# Nanobody design against a VapC family toxin

The target is a type II toxin-antitoxin system VapC family toxin from a Solirubrobacterales bacterium.

Target sequence: MSVDGRVVLDASALLAYLNEEPGAELVKTALEGSVISSVNWLEVIQKMIPLGVTHEDLRRSLPEIEVAGFFEPHAAVAAAMREKTGHLGTSLADRACLAQALVEGVPVLTADRNLARAEVEVEVRLIR

Starting nanobody, numbered sequentially rather than by an antibody scheme: EVQLVESGGGLVQAGGSLRLSCVASGITGRRYYMAWYRQPPGNERDWVATILIHTPDYADSVKGRFTVSRDNAKNTLYLQMNSLEPEDTATYYCWDRQFDIWGQGTLVTVSS

The predicted pose of the binder on its target:
Amino acid sequence: MSVDGRVVLDASALLAYLNEEPGAELVKTALEGSVISSVNWLEVIQKMIPLGVTHEDLRRSLPEIEVAGFFEPHAAVAAAMREKTGHLGTSLADRACLAQALVEGVPVLTADRNLARAEVEVEVRLIR
Amino acid sequence: EVQLVESGGGLVQAGGSLRLSCVASGITGRRYYMAWYRQPPGNERDWVATILIHTPDYADSVKGRFTVSRDNAKNTLYLQMNSLEPEDTATYYCWDRQFDIWGQGTLVTVSS
């Protein structure tokens, strides 16, 4: 099913799109008006730079997405989630993604099965 | 060792078509930023087309006539050249930005 509303992407979902991995077509349908936390954007940039793709190149190739700042309200939410997500081995970046989605009241798209198991007040959807 | 090998060049009549290939060997993983350049006889190497992730871009002189594409499974970059003109005569090179390497080139001659 296509996505009809604003979603937050984690790095794994966006990389799946960039790499034409399984689930890329679902991510493609969600790109327009989607958002990624600047923390997860950092993860994408750092993976792409050694492959010959600069930050500027990425921005030009992905005009559809919004990169959102990570600020104190997000930090507070992310910190509070640690007890509910720690057993899954989630990273600080994973919690930044979840915090962005919780603050905005929108779902997350991810390729990470462990993130999709998080018991938080955010809908987390697998792309594959 | 990383190598790029172009093929598909040749002699073609004006208005005709050719498809160039550039096979990347000695590489693991996907190619994200590759381009075609051409060097007309006695001239500098000119940019023709780029493919950046999913997005192609073209020099004004070839827009609408040339199409760049990529087959990741074959690690191959293509240049489909249609409606060829004598001014398209050149040695065509592919370039990979990650490794900053060039192929040996393939000659395209367009006769009037």

All structures and binding outcomes here are computed predictions, not experimental measurements.

## Y32V

Tyr32, in the binder's CDR1, hydrogen bonds to target Asn19 and rests against that residue, Met48, Leu51 and Val53. Computationally, the Y32V mutant binds far less favorably than the starting design, which remains the current lead. The mutant has no reliable placement on the target. Valine is hydrophobic, but its short, branched side chain probably cannot reproduce the ring's fit, and it has no hydroxyl to offer Asn19.

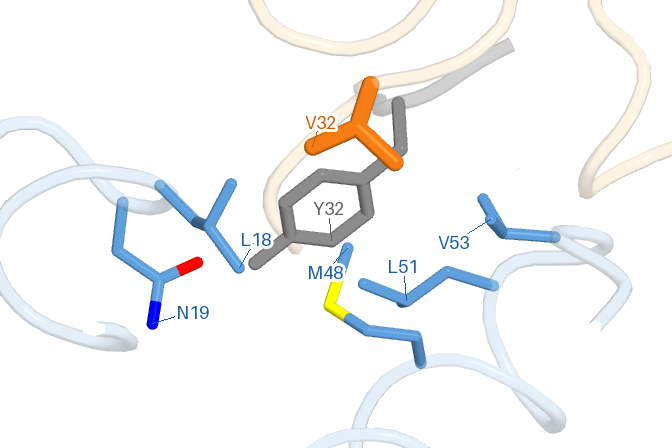
Y32V, with the old side chain in gray, the new one in orange, and target residues including Asn19, Met48, Leu51 and Val53 in blue. Throughout, dashed lines are the polar contacts of just the one model drawn; the text goes by what most predictions agree on, which may be fewer bonds.

## R30L and I53N

Arg30 in CDR1 forms a salt bridge with target Glu20 and hydrogen bonds to the backbone of Asn19, while Ile53 in CDR2 touches target Leu18. Together, R30L and I53N sharply weaken predicted binding and are dropped. No dependable complex emerges. One edit removes a charge pair and the other puts a polar amide beside a hydrophobic residue, so either could be responsible.

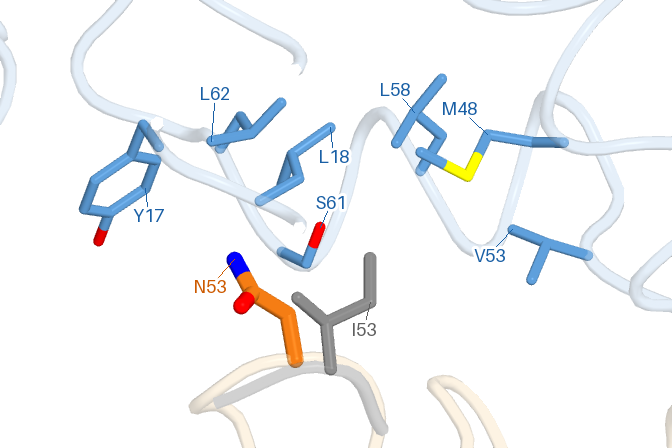
I53N near target Leu18, Met48, Val53 and Leu58.

## R97Y

Arg97 in CDR3 makes a salt bridge with target Asp57. In the prediction, R97Y appears to impair binding severely, so arginine stays. The mutant's position on the target is uncertain. A neutral tyrosine cannot supply the positive charge that the aspartate likely needs from a partner.

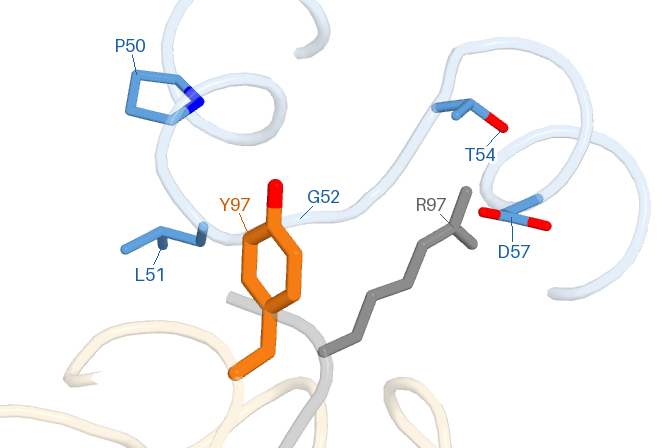
R97Y near target Gly52, Thr54 and Asp57.

## R97K and Q98E

Next to the Arg97 salt bridge, binder Gln98 hydrogen bonds to the backbone of target Pro50 and touches Leu51. The mutant carrying R97K and Q98E is computed to bind less favorably than the current lead and is set aside.

Lys97 keeps the bridge to target Asp57. Glu98 still touches Leu51 but loses the hydrogen bond, as expected if glutamine's amide is donating to a backbone carbonyl, which a carboxylate cannot do. This makes Q98E the likelier cause, though the pair does not isolate it.

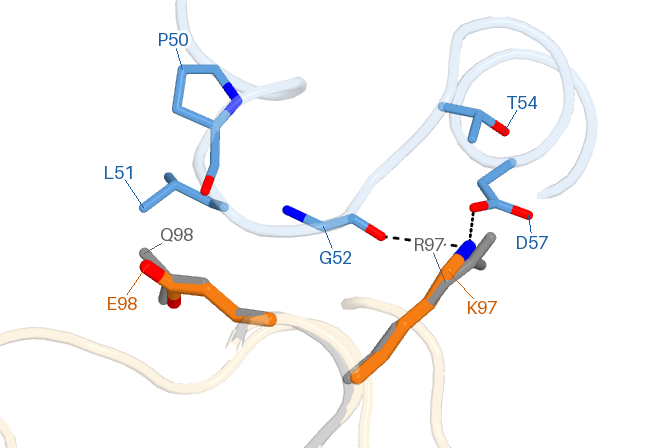
R97K and Q98E near target Pro50, Leu51 and Asp57.

## D57E

The binder's own Asp57, in CDR2, has no stable contact with the target. D57E improves predicted binding, and this mutant becomes the current lead. Glu57 forms a salt bridge with target Arg60. The charge is unchanged, so the extra methylene probably gives the carboxylate the reach it needs.

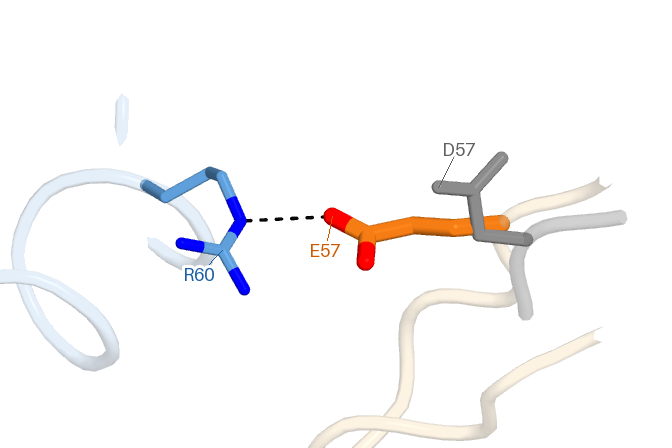
D57E beside target Arg60.

## Y32M

In the current lead, binder Tyr32 hydrogen bonds to target Asn19 and lies against Met48, Leu51 and Val53. Y32M appears to impair modelled binding and is not kept.

Met32 touches the same residues, and binder Ile53 now reaches Met48. However, the hydrogen bond from position 32 is gone, as are those from binder Arg30 and Gln98 to the target backbone. Hydrophobic coverage alone seems insufficient here.

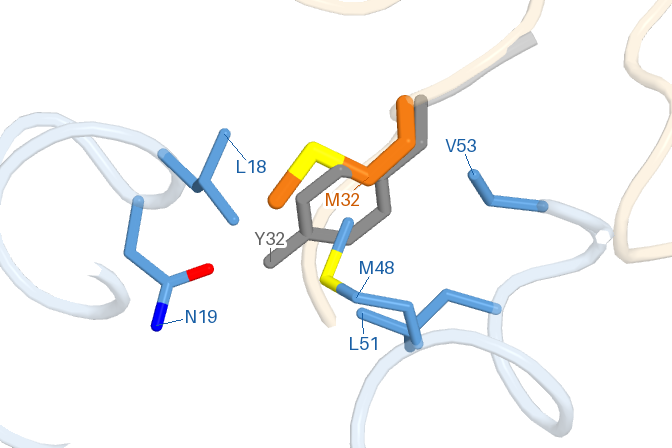
Y32M among target Asn19, Met48, Leu51 and Val53.

## L52S

Leu52 in CDR2 lies against Asp57 and Ser61 on a target helix. Computationally, the L52S mutant binds much less favorably than the current lead, so leucine stays. The model cannot place the mutant with confidence. Although these neighbors are polar, the site seems to need leucine's shape and nonpolar bulk, which a small serine lacks.

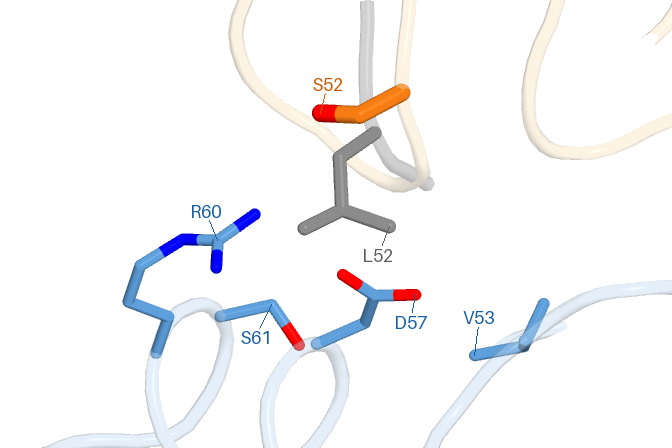
L52S near target Val53, Asp57, Arg60 and Ser61.

## Y32N

This edit puts a small amide in place of binder Tyr32, which bridges target Asn19 and the Met48, Leu51 and Val53 patch. Y32N weakens predicted binding and is discarded.

Asn32 hydrogen bonds to the backbone of Leu51 and touches Val53, but reaches neither Asn19 nor Met48. Binder Arg97 gains a hydrogen bond to the target's Gly52 backbone, while binder Tyr33 loses touch with target Asp57. The new polar contacts apparently do not make up for the ring.

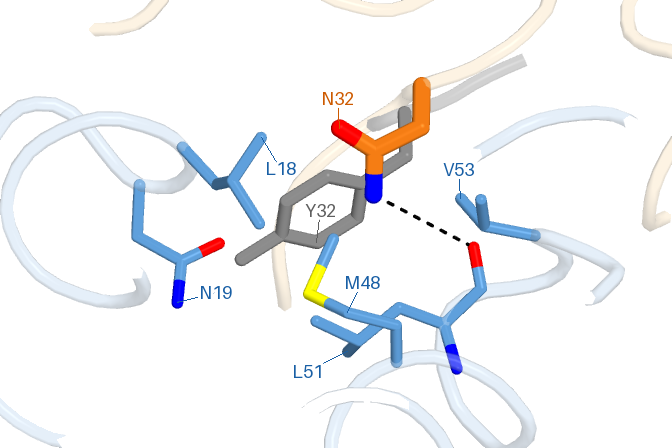
Y32N among target Asn19, Met48, Leu51 and Val53.

## R97Y with Glu57 present

Binder Arg97 still pairs with target Asp57 in the current lead. R97Y again appears to impair computed binding severely and is not carried forward. No trustworthy binding arrangement results, suggesting that the salt bridge from binder Glu57 cannot stand in for the one at position 97.

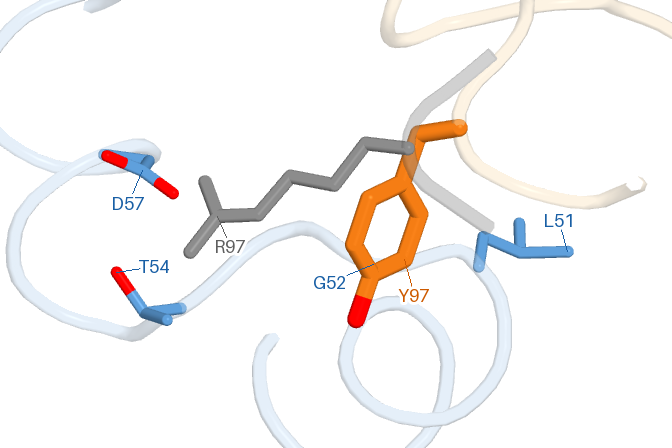
R97Y near target Leu51, Gly52, Thr54 and Asp57.

## I53N

Binder Ile53, which touches target Leu18, is now changed on its own. The I53N mutant is predicted to bind far less favorably than the current lead, and isoleucine stays. The model again finds no convincing complex. This edit is therefore damaging even without R30L, probably because an amide is costly to bury among hydrophobic side chains.

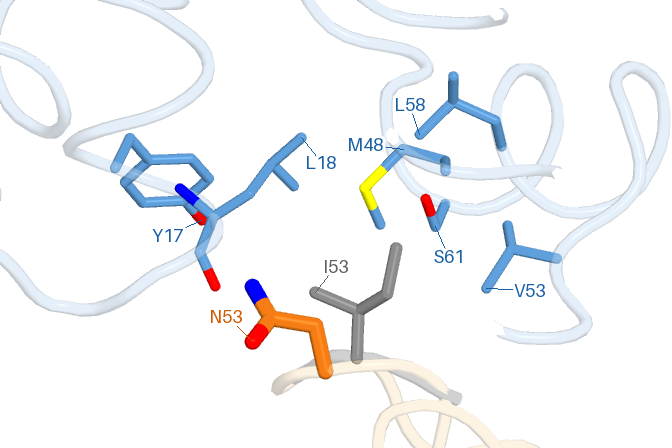
I53N near target Leu18, Met48, Val53 and Leu58.

## M34V and R97K

Met34 in CDR1 makes no lasting target contact, while Arg97 supplies the bridge to target Asp57. M34V and R97K together improve predicted binding, and both pass into the current lead.

Lys97 preserves the bridge, Val34 stays clear of the target, and binder framework residue Asn72 loses its hydrogen bond to target Glu20. These contacts do not explain the gain, and neither edit can be credited alone. Lysine is at least compatible with this site, which adds to the suspicion on Q98E in the earlier pair.

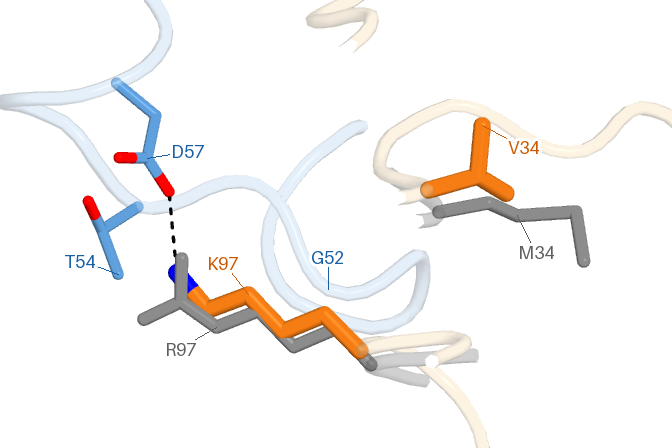
R97K and M34V, with target Gly52, Thr54 and Asp57.

## H54L

His54 in CDR2 hydrogen bonds to the backbone of target Tyr17 and touches Tyr17 and Glu20. H54L appears to improve modelled binding and joins the current lead.

Leu54 keeps touching both residues without the hydrogen bond, and neighboring binder Ile53 gains contact with target Met48 and Val53. Leucine may let the loop settle more closely into the hydrophobic patch, outweighing the lost polar interaction.

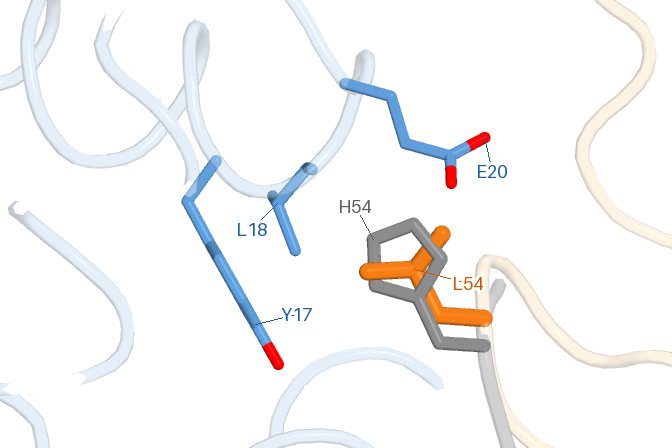
H54L beside target Tyr17, Leu18 and Glu20.

## Y32A

Binder Tyr32 still bonds to target Asn19 and covers Met48, Leu51 and Val53. Computationally, the Y32A mutant binds less favorably than the current lead and is not retained.

Ala32 touches only Leu51. Binder Leu52 picks up target Val53, but binder Ile53 loses Met48. Missing both the ring and its hydrogen bond likely accounts for the decline. The contacts do not explain why it is milder than with valine, which was tried in a different background.

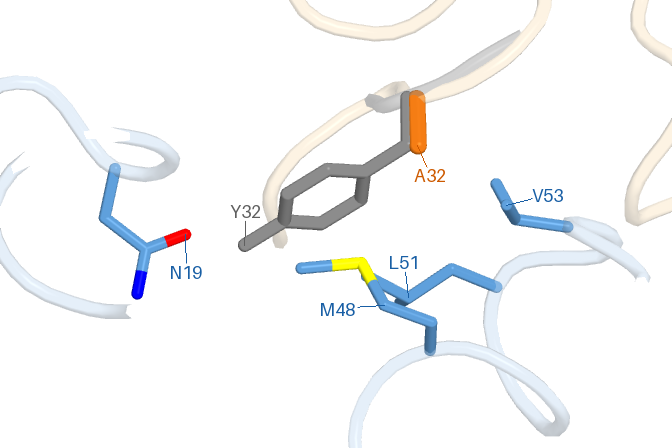
Y32A among target Asn19, Met48, Leu51 and Val53.

## L54T

Binder Leu54 rests against target Tyr17 and Glu20. L54T weakens predicted binding, so the current lead keeps leucine. Thr54 touches only Glu20, and binder Lys97 no longer lies against target Gly52. Threonine is probably too short and polar to cover Tyr17 as leucine does.

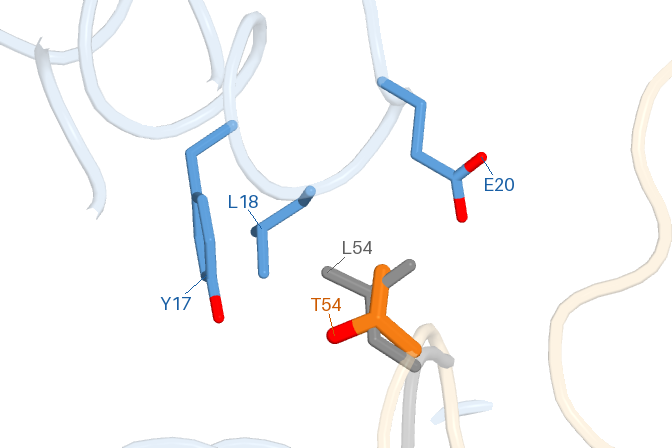
L54T beside target Tyr17, Leu18 and Glu20.

## R30L and L52M

Binder Arg30 touches target Asn19 and pairs with Glu20, while binder Leu52 sits against target Asp57 and Ser61. In the prediction, R30L with L52M appears to impair binding greatly, and neither is kept. The mutant cannot be placed reliably. Losing the salt bridge is a plausible cause, but so is trading leucine's branched shape for a flexible methionine.

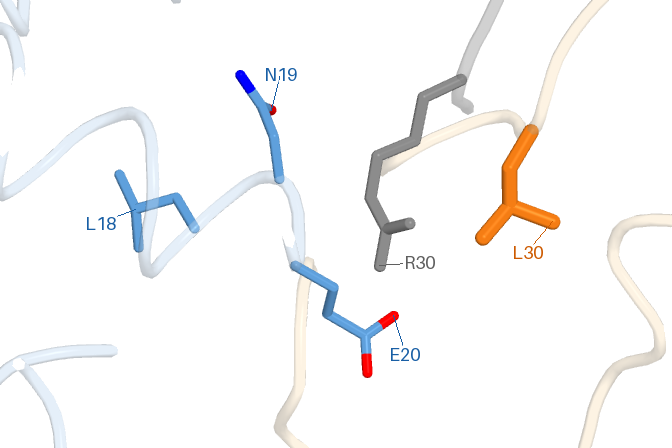
R30L laid onto the earlier design's pose, near target Leu18, Asn19 and Glu20.

## I53W

Binder Ile53 now nestles among target Leu18, Met48 and Val53. The I53W mutant is computed to bind much less favorably than the current lead and is dropped. It has no well-defined position on the target. Tryptophan is hydrophobic, but its indole is probably too large for a space that accommodates isoleucine.

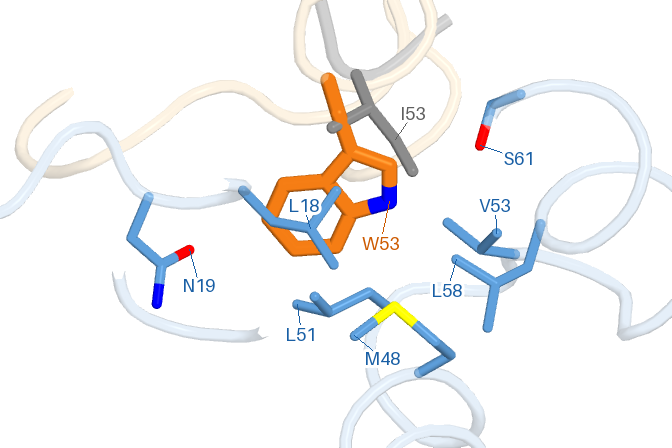
I53W among target Leu18, Met48, Val53 and Leu58.

## I53L and L54G

These adjacent CDR2 edits replace Ile53, which meets target Leu18, Met48 and Val53, and Leu54, which meets Tyr17 and Glu20. I53L with L54G markedly weakens predicted binding, leaving the current lead unchanged.

Leu53 keeps Leu18 and Val53 but exchanges Met48 for Leu58. Gly54 makes no persistent contact, and binder Gln98 loses its hydrogen bond to the target's Pro50 backbone. Removing the side chain at 54 probably costs packing and loosens the loop, although the altered fit at 53 may contribute.

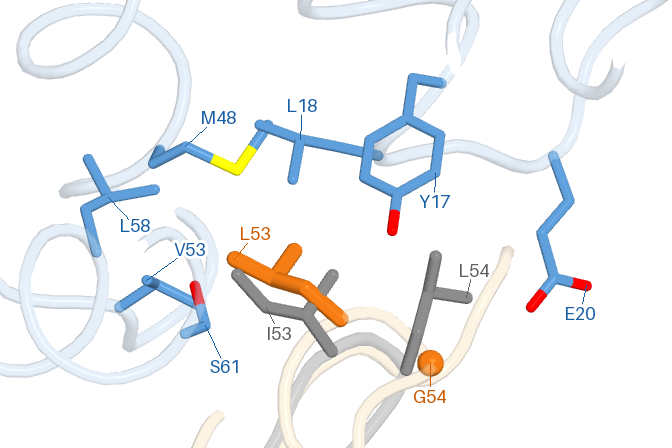
I53L and L54G near target Tyr17, Leu18, Glu20, Met48, Val53 and Leu58.

## L52R

Binder Leu52 touches target Asp57 and Ser61. L52R appears to impair modelled binding severely and is not adopted. No credible complex is obtained. Arginine could in principle pair with the aspartate, but binder Lys97 already does so and target Arg60 is nearby. Together with L52S, this suggests a need for a fitted nonpolar side chain.

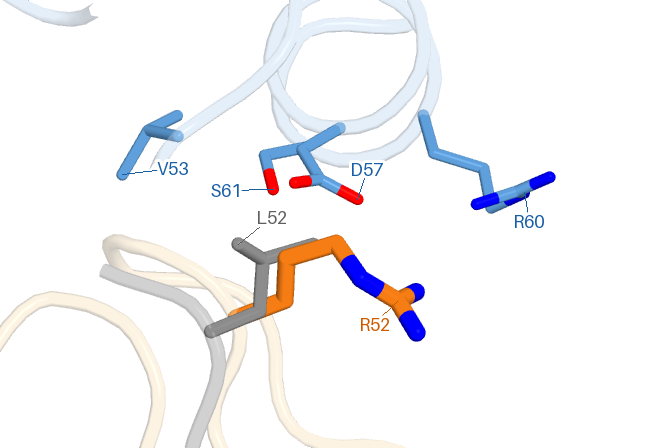
L52R near target Val53, Asp57, Arg60 and Ser61.

## Y32D and I53Y

Binder Tyr32 and Ile53 both touch target Met48 and Val53, with Tyr32 also meeting Asn19 and Leu51, and Ile53 meeting Leu18. Computationally, the mutant carrying Y32D and I53Y binds far less favorably than the current lead and is discarded. Its placement is unresolved. A charge against the hydrophobic patch and an oversized ring at 53 could each be harmful, and their effects cannot be separated.

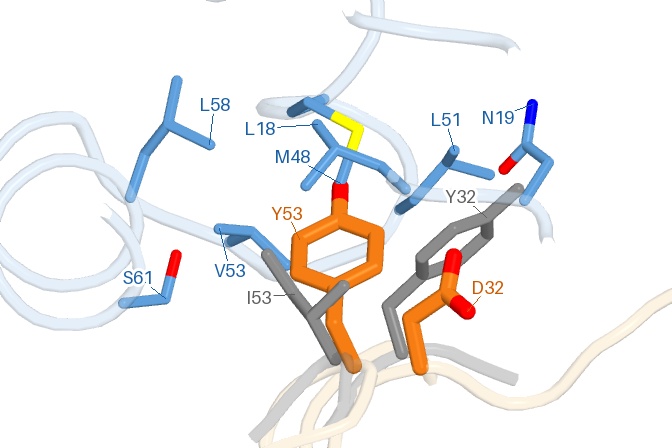
Y32D and I53Y laid onto the earlier design's pose, near target Leu18, Asn19, Met48, Leu51 and Val53.

## Final design

The best design overall carries M34V, H54L, D57E and R97K. It is predicted to bind far better than the starting nanobody, with a confidently modelled interface.

Final sequence: EVQLVESGGGLVQAGGSLRLSCVASGITGRRYYVAWYRQPPGNERDWVATILILTPEYADSVKGRFTVSRDNAKNTLYLQMNSLEPEDTATYYCWDKQFDIWGQGTLVTVSS

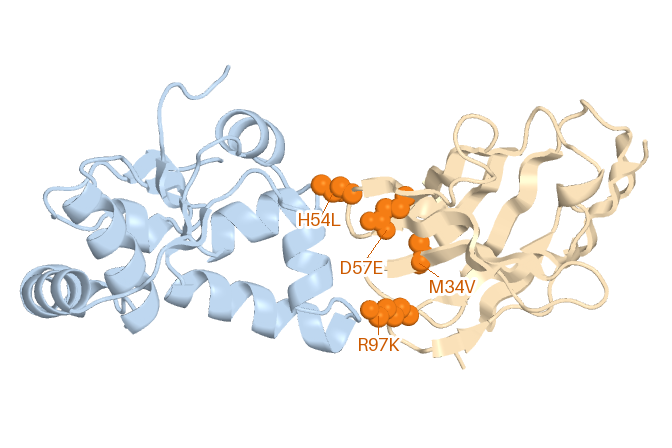
The final complex, with the target in pale blue, the binder in pale orange and side chains that differ from the start as orange spheres.

## What this target wants from a binder

The predictions favor close hydrophobic fit over target Leu18, Met48, Leu51 and Val53. On the binder, position 32 does best as tyrosine, which covers much of this patch while hydrogen bonding to target Asn19. Position 53 favors isoleucine over asparagine or tryptophan. Leucine is preferred at 52, against target Asp57 and Ser61, and at 54, against Tyr17 and Glu20.

Around this core, the predictions favor complementary charges: lysine or arginine at binder position 97 for target Asp57, and glutamate at binder position 57 to reach Arg60. Binder Arg30, paired with Glu20, and Gln98, bonded to the Pro50 backbone, also look worth keeping, although neither was changed alone.

The changes to avoid, according to these predictions, are removing the ring at 32, putting small polar or charged residues at 52, making 53 polar or bulky, shortening 54 and losing the positive charge at 97.